# Substitutions in a minibinder against an RNA polymerase sigma-70 factor

A protein surface that mixes oily and charged groups poses a chemical problem. A binder gains by covering nonpolar side chains, but it pays for stripping water from any charge left without a partner. The site considered here, on an RNA polymerase sigma-70 factor, is such a surface, with leucine, alanine and phenylalanine lying among arginines and glutamines.

The target sequence, which may be one domain of the protein: MSDATLTFNLHRPRLQGIAYRMLGSWAEAEDVVQDAWLKWHAADQGALANIEAWLVAVTTRLSIDRLRAAKARREHYAGAWLPEPDLADLADPAPSPEQALERSHDVSYALLAVLERLSPEARAAFLLRDVFDEDYGEIARVLDRTEAACRQLVHRARTRLKDERKPAPVAPETQRDLLQAFAQAASSGDFTALKSVLAADAQLVGDGGGKVASFGVPLRGGQRIAQLYLATCLRFRGRVRCEIALAAGQWRLLRFIDDKLESAQYLETDGARITRIHAQRNPDKLARLARLLGCELSVQA

The starting binder, a 70-residue miniprotein that meets the site mainly through two helices: MKKTEEETKEQKKEAKEFLKDFKEDMKKEIKKMSDKEKKELIELMFFVIKDDFPAISEEQIDELIKETLL

Computed backbone of the complex, before any changes:
Amino acid sequence: MSDATLTFNLHRPRLQGIAYRMLGSWAEAEDVVQDAWLKWHAADQGALANIEAWLVAVTTRLSIDRLRAAKARREHYAGAWLPEPDLADLADPAPSPEQALERSHDVSYALLAVLERLSPEARAAFLLRDVFDEDYGEIARVLDRTEAACRQLVHRARTRLKDERKPAPVAPETQRDLLQAFAQAASSGDFTALKSVLAADAQLVGDGGGKVASFGVPLRGGQRIAQLYLATCLRFRGRVRCEIALAAGQWRLLRFIDDKLESAQYLETDGARITRIHAQRNPDKLARLARLLGCELSVQA
Amino acid sequence: MKKTEEETKEQKKEAKEFLKDFKEDMKKEIKKMSDKEKKELIELMFFVIKDDFPAISEEQIDELIKETLL
Repeated sequence: MSDATLTFNLHRPRLQGIAYRMLGSWAEAEDVVQDAWLKWHAADQGALANIEAWLVAVTTRLSIDRLRAAKARREHYAGAWLPEPDLADLADPAPSPEQALERSHDVSYALLAVLERLSPEARAAFLLRDVFDEDYGEIARVLDRTEAACRQLVHRARTRLKDERKPAPVAPETQRDLLQAFAQAASSGDFTALKSVLAADAQLVGDGGGKVASFGVPLRGGQRIAQLYLATCLRFRGRVRCEIALAAGQWRLLRFIDDKLESAQYLETDGARITRIHAQRNPDKLARLARLLGCELSVQA
Repeated sequence: MKKTEEETKEQKKEAKEFLKDFKEDMKKEIKKMSDKEKKELIELMFFVIKDDFPAISEEQIDELIKETLL
């Protein structure tokens, strides 16, 4: 393995993280990282003063370009657009204390979903500043803007995302019993149990991609959401199985119908009840997760 | 995609058989619900099944809701 390849691979996880959070797609993030590698391979590597800064800039700019192209397609997307599931920590149902500390800088699935509301440049500025802890001098260089313009981009992004304000963080481990009760009730269709674990004003957003039925706007109300889970269990009559795991600091439910992956659902709580559900049901976006799990999709991509 | 008349007739038969089984399966849950809750559940059921039964019209859904609730 060449020295250039070893150097690139040291930075690959950070570049992949940036690209995934920019694009909401592991497939597109892999393409961006591959394109960044090609630019790196062709570069005069010895002339670079700061290799990491250069790779971050290239990866961010490539991600902006792809997001601009993708946003035209996303305007014609059938229903709500949600990111592909986060593939990290699939086998870790409860993170160690060290893993939890490292994930203090992670972006939740809910936050990724609302980043779709930002322009590509505003998203890049926000992510570099608030997630990847880059200073404004570096952000300005990456975006070819002044520091003042970058501060304004980040400020506008924060303001736009403020309306989607999250409750204060709750220690994930303390919520296991609640989420296990939900998974069990969602598997059996226990309507009373479903209602007891859902907040009265809970919301569900689903992405079906036009290939499975999904609401175009959030489904509001814990009772309405409980009815949806009951309806699913009645439709499939004992063929529903739900599994929960703590993944990247977030509770994720995987729903299977006849042992085939039907959805990946991300669950938020206020400490006592589930307040928000983001359900990825689009088979195109579940395909990579299904391959990693070694299972088939309930609906073919 | 338009279905043939024979395929549409078979899908309508499958929907009626599903609805019969549905009424049996949810007897206990329906007993506890208000009329509003019953209507809401049935609307969500059709949302859940519409990909499986694409030939069902809105008029047929309304008629099936009426039969299921009574």

All structures and outcomes here are computed, and none has been checked by experiment. Each step makes one substitution in the binder and compares the result with the reference, the best design up to that point.

## Step 1: isoleucine in place of Val48

Val48, in the binder's second helix, rests against the target's Arg235. With isoleucine there, computed binding is essentially unchanged, and the reference stays.

The longer side chain meets the target's Leu228 and Ala231 instead, while the binder's Asp51 loses a hydrogen bond to the backbone of target Ala213. The gain and the loss may cancel.

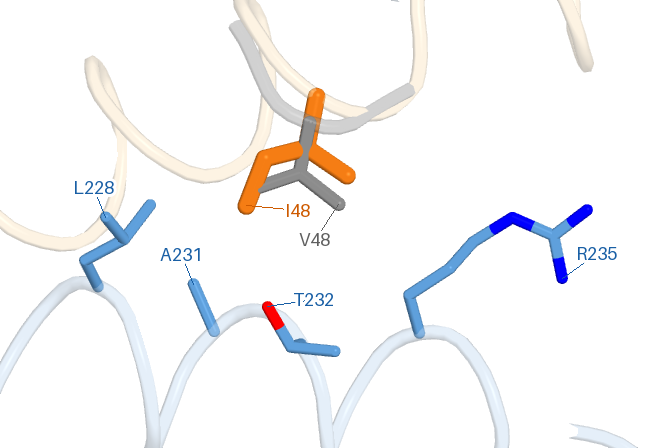
Isoleucine in place of Val48 near Leu228, Ala231, Thr232 and Arg235, with the old side chain gray, the new one orange and the target's residues blue. Each close-up shows one of several predicted models, with close polar atoms joined by dashes; only those that persist from model to model count as bonds in the text.

## Step 2: phenylalanine in place of Lys50

Lys50, also in the second helix, touches Ala213 in a target loop. Phenylalanine here is predicted to stabilize the complex, and this variant becomes the reference.

The ring makes no lasting contact with the target, but the binder settles differently. Its Phe18 gains the target's Ala231 and Leu234, and its Phe22 gains Gln227. Meanwhile, binder Asp25 loses its salt bridge to target Arg237, binder Asp21 stops lying against that arginine, and binder Met33 leaves target Phe191. The benefit seems indirect, perhaps arising from a better seating of the first helix.

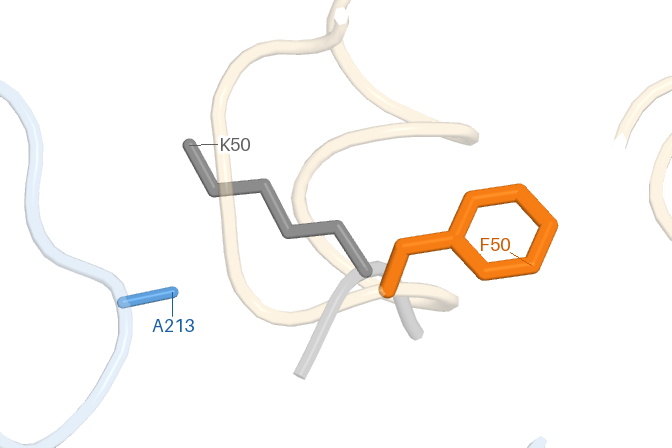
Phenylalanine in place of Lys50, shown with the target's Ala213.

## Step 3: valine in place of Leu44

From the second helix, Leu44 reaches the target's Phe215, Gln227 and Leu228. The valine variant ranks worse and is set aside.

It has no reliably modelled binding position, so its contacts are unknown. Valine is shorter and less at home in a helix, and it probably cannot fill the space that leucine occupies.

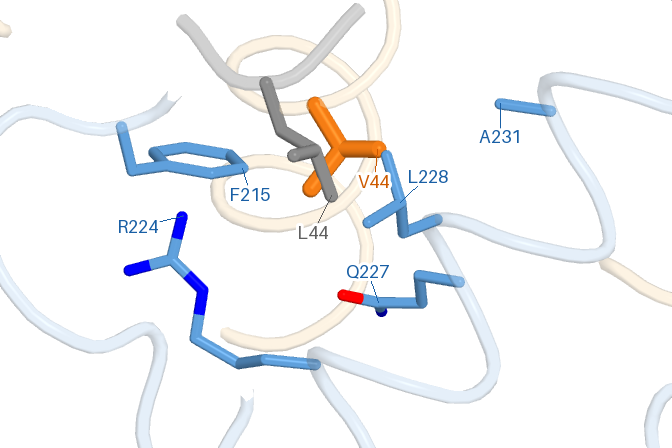
Valine in place of Leu44, shown with the target's Phe215, Arg224, Gln227, Leu228 and Ala231.

## Step 4: tryptophan in place of Leu41

Leu41 lies one helical turn earlier, against the target's Gln227. Computed binding goes down with tryptophan, so leucine remains.

The indole still touches Gln227, but the binder's Phe22 loses both that residue and the target's Ala231. The bulky ring may crowd its neighbor away from the surface.

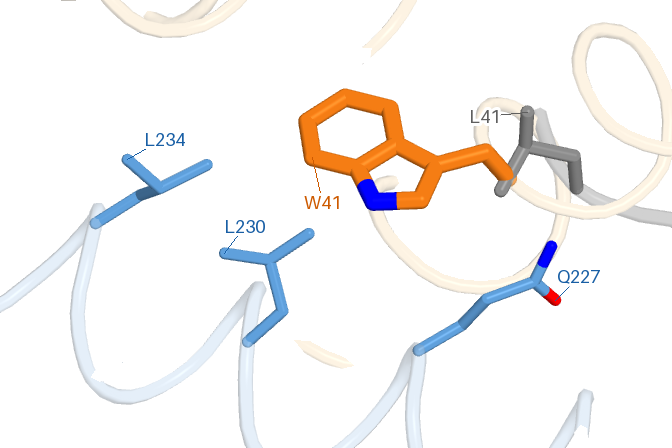
Tryptophan in place of Leu41, shown with the target's Gln227, Leu230 and Leu234.

## Step 5: isoleucine in place of Asp51

In the reference, Asp51 of the second helix forms a salt bridge with the target's Arg235. Isoleucine comes out far behind in the prediction and is dropped.

The model cannot place this variant on the target with confidence. A hydrocarbon side chain offers neither a counter-charge nor a hydrogen bond, which likely matters beside an arginine and a loop's backbone.

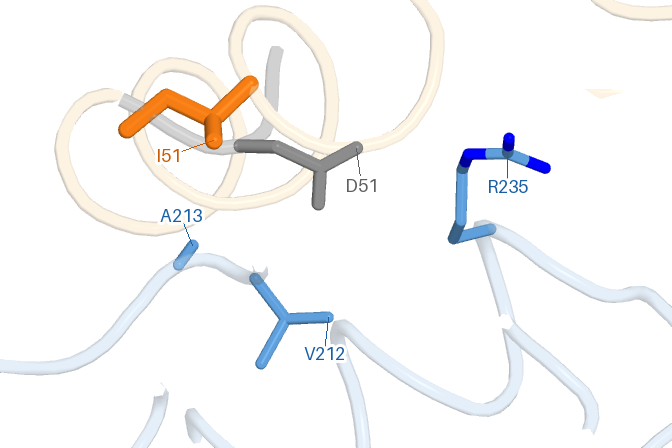
Isoleucine in place of Asp51, shown with the target's Val212, Ala213 and Arg235.

## Step 6: glutamine in place of Phe22

Phe22, in the first helix, covers the target's Gln227, Leu230, Ala231 and Leu234. The substitution is predicted to destabilize the complex, and the reference keeps its phenylalanine.

Glutamine touches only Leu234, hydrogen-bonding to its backbone, and the binder moves. Its Met26 and Ile30 reach Leu234 and its Met33 reaches target Phe191, but its Met26 and Glu29 leave Phe191 and its Phe18 leaves Ala231. A hydrogen bond apparently cannot replace a well-fitted ring on this largely nonpolar patch.

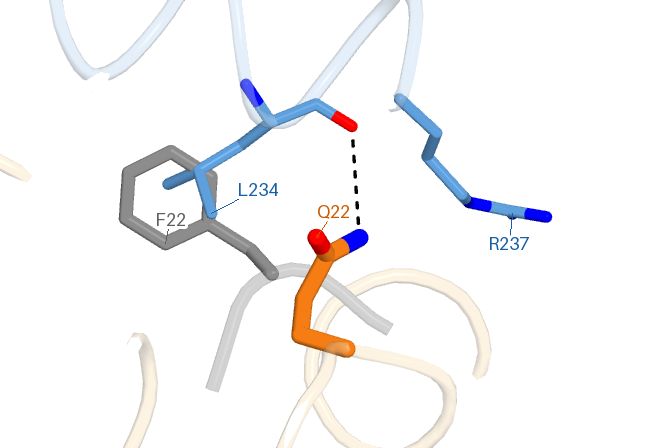
Glutamine in place of Phe22 near the target's Leu234 and Arg237, with the old binder laid onto the new pose.

## Step 7: arginine in place of Leu41

This step returns to Leu41 and its contact with the target's Gln227. With arginine, the design ranks worse, and the reference is unchanged.

No dependable arrangement of the complex emerges. A positive charge near the target's Arg224 could be unwelcome. Taken with the tryptophan result, this suggests that the position prefers a nonpolar side chain of moderate size.

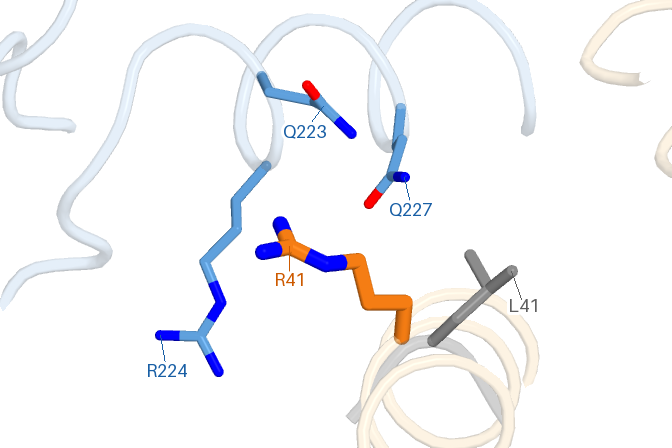
Arginine in place of Leu41, shown with the target's Gln223, Arg224 and Gln227.

## Step 8: methionine in place of Val48

In the current reference, Val48 touches the target's Ala231 and Arg235, and its backbone hydrogen-bonds to that arginine. Computed binding goes down sharply with methionine, so valine stays.

The variant's position on the target is too uncertain to read contacts from. Since isoleucine is tolerated in step 1, albeit in an earlier reference, shape may be the issue. Valine and isoleucine are compact and branch near the backbone, whereas methionine is long and flexible.

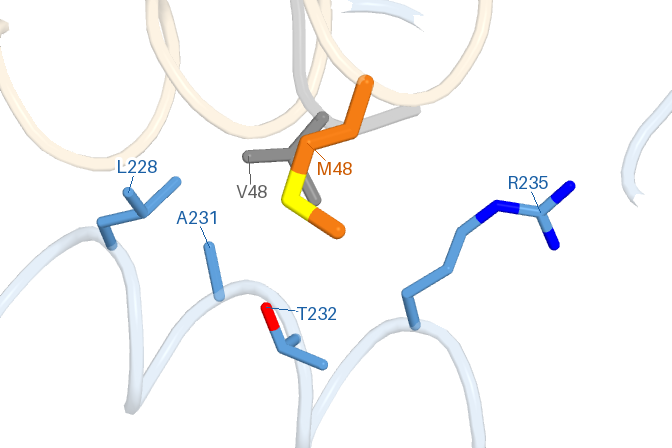
Methionine in place of Val48, shown with the target's Leu228, Ala231, Thr232 and Arg235.

## Step 9: serine in place of Asp25

Asp25, in the first helix, now only grazes the target's Leu230 and Leu234. Serine comes out ahead in the prediction and is carried forward in a new reference.

Ser25 sits against Leu230, and the binder's Asp21 gains contact with Leu234. The aspartate has had no salt bridge since step 2, so the likely benefit is the removal of an unpaired charge from beside the leucines.

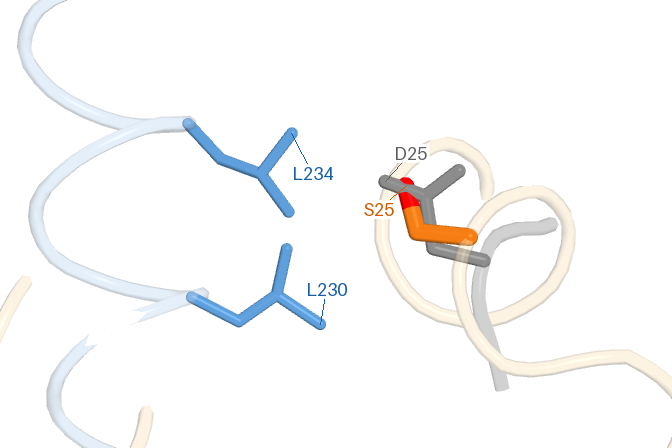
Serine in place of Asp25, shown with the target's Leu230 and Leu234.

## Step 10: glutamine in place of Phe18

The ring of Phe18, in the first helix, lies across the target's Ala231, Leu234 and Arg235. Glutamine is predicted to destabilize the complex severely and is not kept.

The prediction yields no trustworthy placement. An aromatic ring can cover nonpolar groups and also lie along an arginine side chain, and a smaller, polar amide presumably does both poorly.

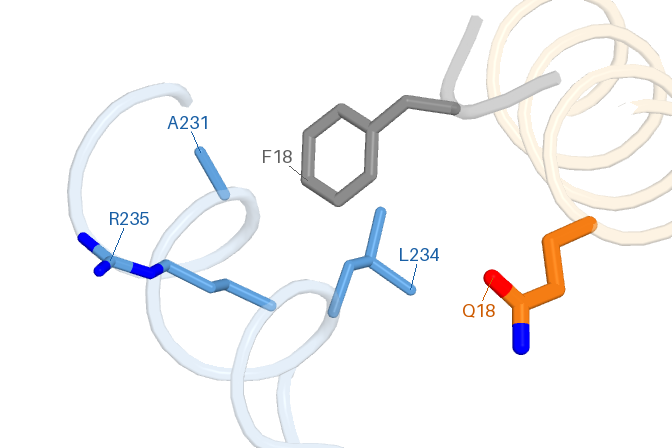
Glutamine in place of Phe18 near the target's Ala231, Leu234 and Arg235, with the variant laid onto the earlier design's pose.

## Step 11: valine in place of Ser25

The binder's Ser25 touches the target's Leu230. Valine ranks about level with it, so serine stays in the reference.

Valine keeps the Leu230 contact. The binder's Glu40 picks up the target's Arg224, while its Asp21 lets go of Leu234. The tie supports the idea that step 9 owes more to shedding the charge than to serine's hydroxyl.

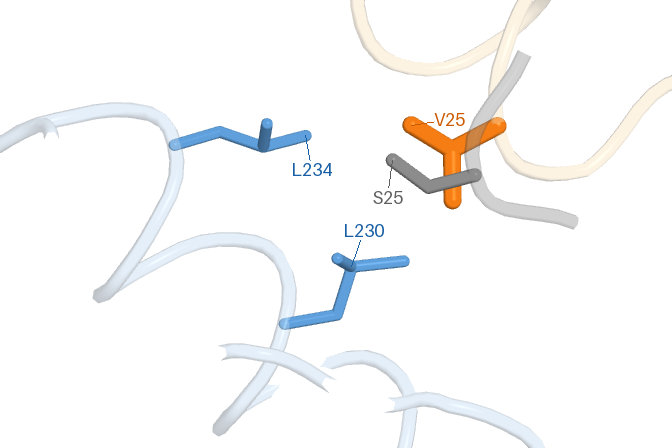
Valine in place of Ser25, shown with the target's Leu230 and Leu234.

## Step 12: histidine in place of Glu37

Glu37, early in the second helix, just brushes the target's Gln223. The histidine variant ranks far worse and is discarded.

Its binding position is unresolved, and so faint an original contact does not explain the drop. Glutamate might support the start of the helix or complement the target's arginines at a distance.

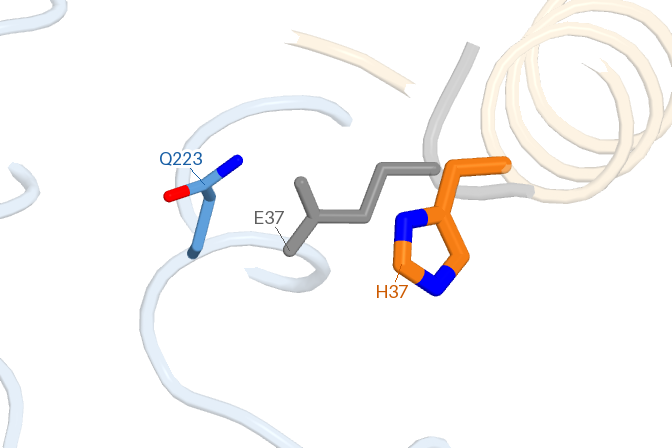
Histidine in place of Glu37, shown with the target's Gln223.

## Step 13: leucine in place of Asp21

Asp21, in the first helix, touches the target's Leu234 and forms a salt bridge with Arg237. Computed binding holds steady with leucine, and the reference stands.

Leucine keeps the Leu234 contact but cannot pair with the arginine. Either the salt bridge contributes little, or a better nonpolar match offsets its loss.

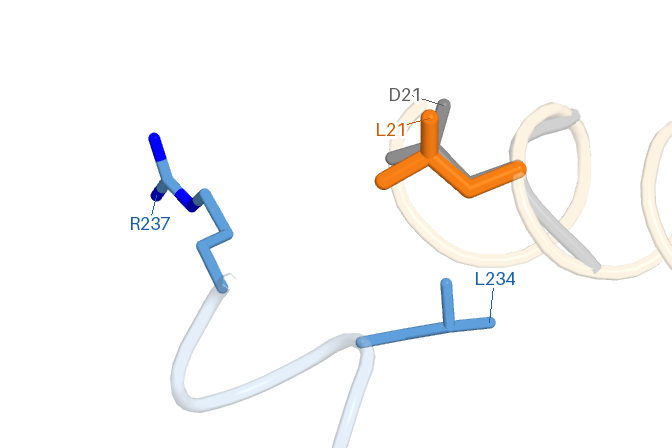
Leucine in place of Asp21, shown with the target's Leu234 and Arg237.

## Step 14: tryptophan in place of Phe22

The binder's Phe22 still spans the target's Gln227, Leu230, Ala231 and Leu234. Tryptophan comes out behind in the prediction, leaving phenylalanine in place.

The larger ring touches the same residues, while the binder's Asp21 loses Leu234. That small difference hardly explains the result. Still, with glutamine also disfavored, the patch appears to suit phenylalanine's size and lack of polarity.

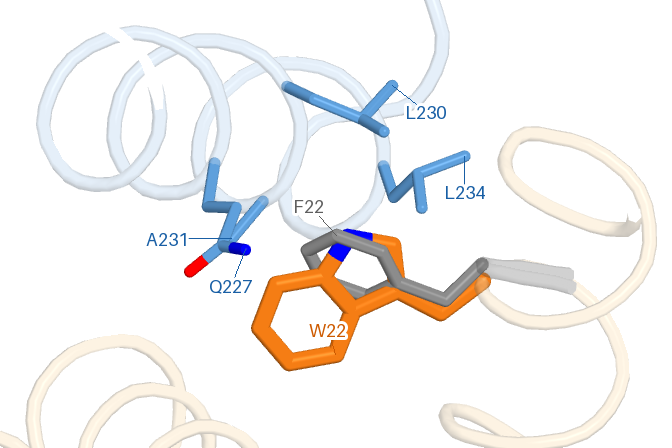
Tryptophan in place of Phe22, shown with the target's Gln227, Leu230, Ala231 and Leu234.

## Step 15: glutamate in place of Ile49

Ile49, in the second helix, has only marginal contact with the target's Arg235. Glutamate sends computed binding down and is not adopted.

The new side chain is just as marginal and forms no salt bridge. The contacts do not account for the loss, though isoleucine may help hold the binder's own helices together.

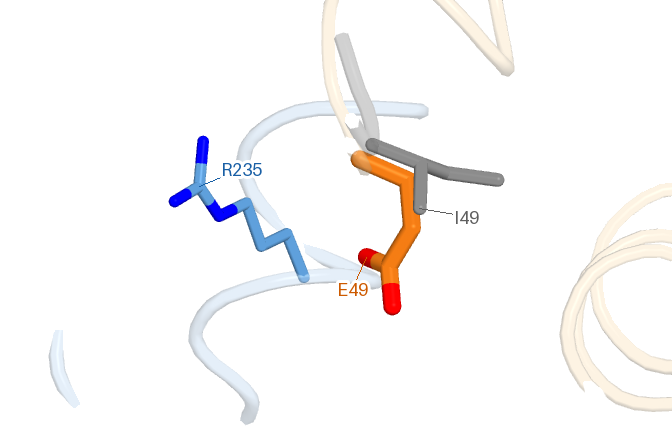
Glutamate in place of Ile49, shown with the target's Arg235.

## Step 16: asparagine in place of Asp52

Asp52, at the end of the second helix, lightly skims the target's Ala213. Asparagine is predicted to stabilize the complex, and the variant becomes the reference.

Asn52 lies against the target's Arg235. The binder's Asp51 now touches Ala213 and hydrogen-bonds to its backbone, and its Glu40 meets target Arg224. In exchange, binder residues Asp21, Ser25 and Leu41 lose the target's Leu234, Leu230 and Gln227, respectively. Neutralizing one of two adjacent carboxylates may let the other find a better position.

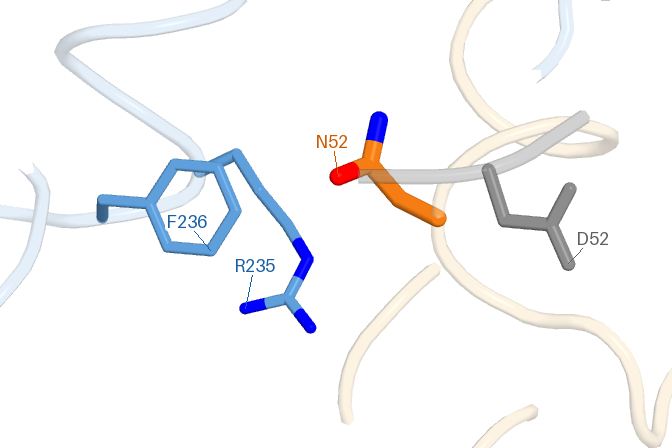
Asparagine in place of Asp52 near the target's Arg235 and Phe236, with the old binder laid onto the new pose.

## The resulting design

The best design overall combines phenylalanine in place of Lys50, serine in place of Asp25 and asparagine in place of Asp52. It ranks far better than the start, and its interface is predicted with confidence.

Its sequence: MKKTEEETKEQKKEAKEFLKDFKESMKKEIKKMSDKEKKELIELMFFVIFDNFPAISEEQIDELIKETLL

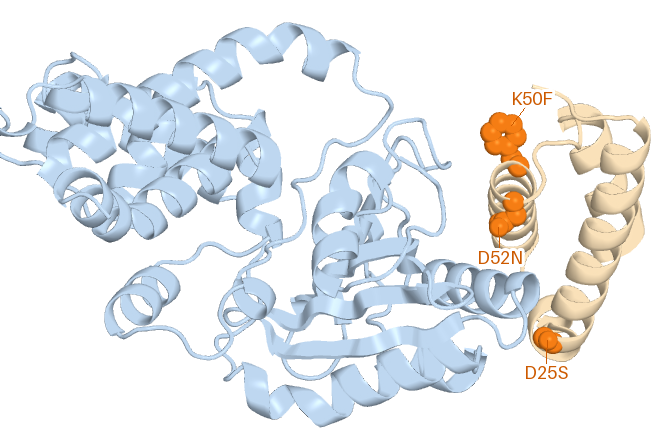
The whole final complex, with the target pale blue, the binder pale orange and the side chains that differ from the start as orange spheres.

## What this target wants from a binder

The predictions favor closely fitted nonpolar side chains over the target's helical surface from Gln227 to Arg235. The binder's Phe18, Phe22, Leu44 and Val48 carry this core, calling for phenylalanine at 18 and 22, leucine's reach at 44, and valine or isoleucine at 48. Leucine is also preferred at 41. The binder's Met26, against target Phe191, and its Phe47, along the loop from Ala213 to Phe215, extend the modelled interface but are untested.

Around the core, the predictions favor aspartate at binder position 51, which in the final model bonds to the backbone of target Ala213 and pairs with Arg281. They prefer a small uncharged residue at 25 and a neutral amide at 52, while 21 accepts aspartate or leucine. Glu37, Ile49 and Phe50 are favored over the alternatives tried, despite little direct contact.

The changes to avoid, by these predictions, are glutamine for the core phenylalanines, oversized side chains at 22 or 41, a shorter one at 44, methionine at 48 and a hydrocarbon at 51. An acidic group is not automatically helpful beside this target's arginines, as positions 25, 49 and 52 all rank better without one.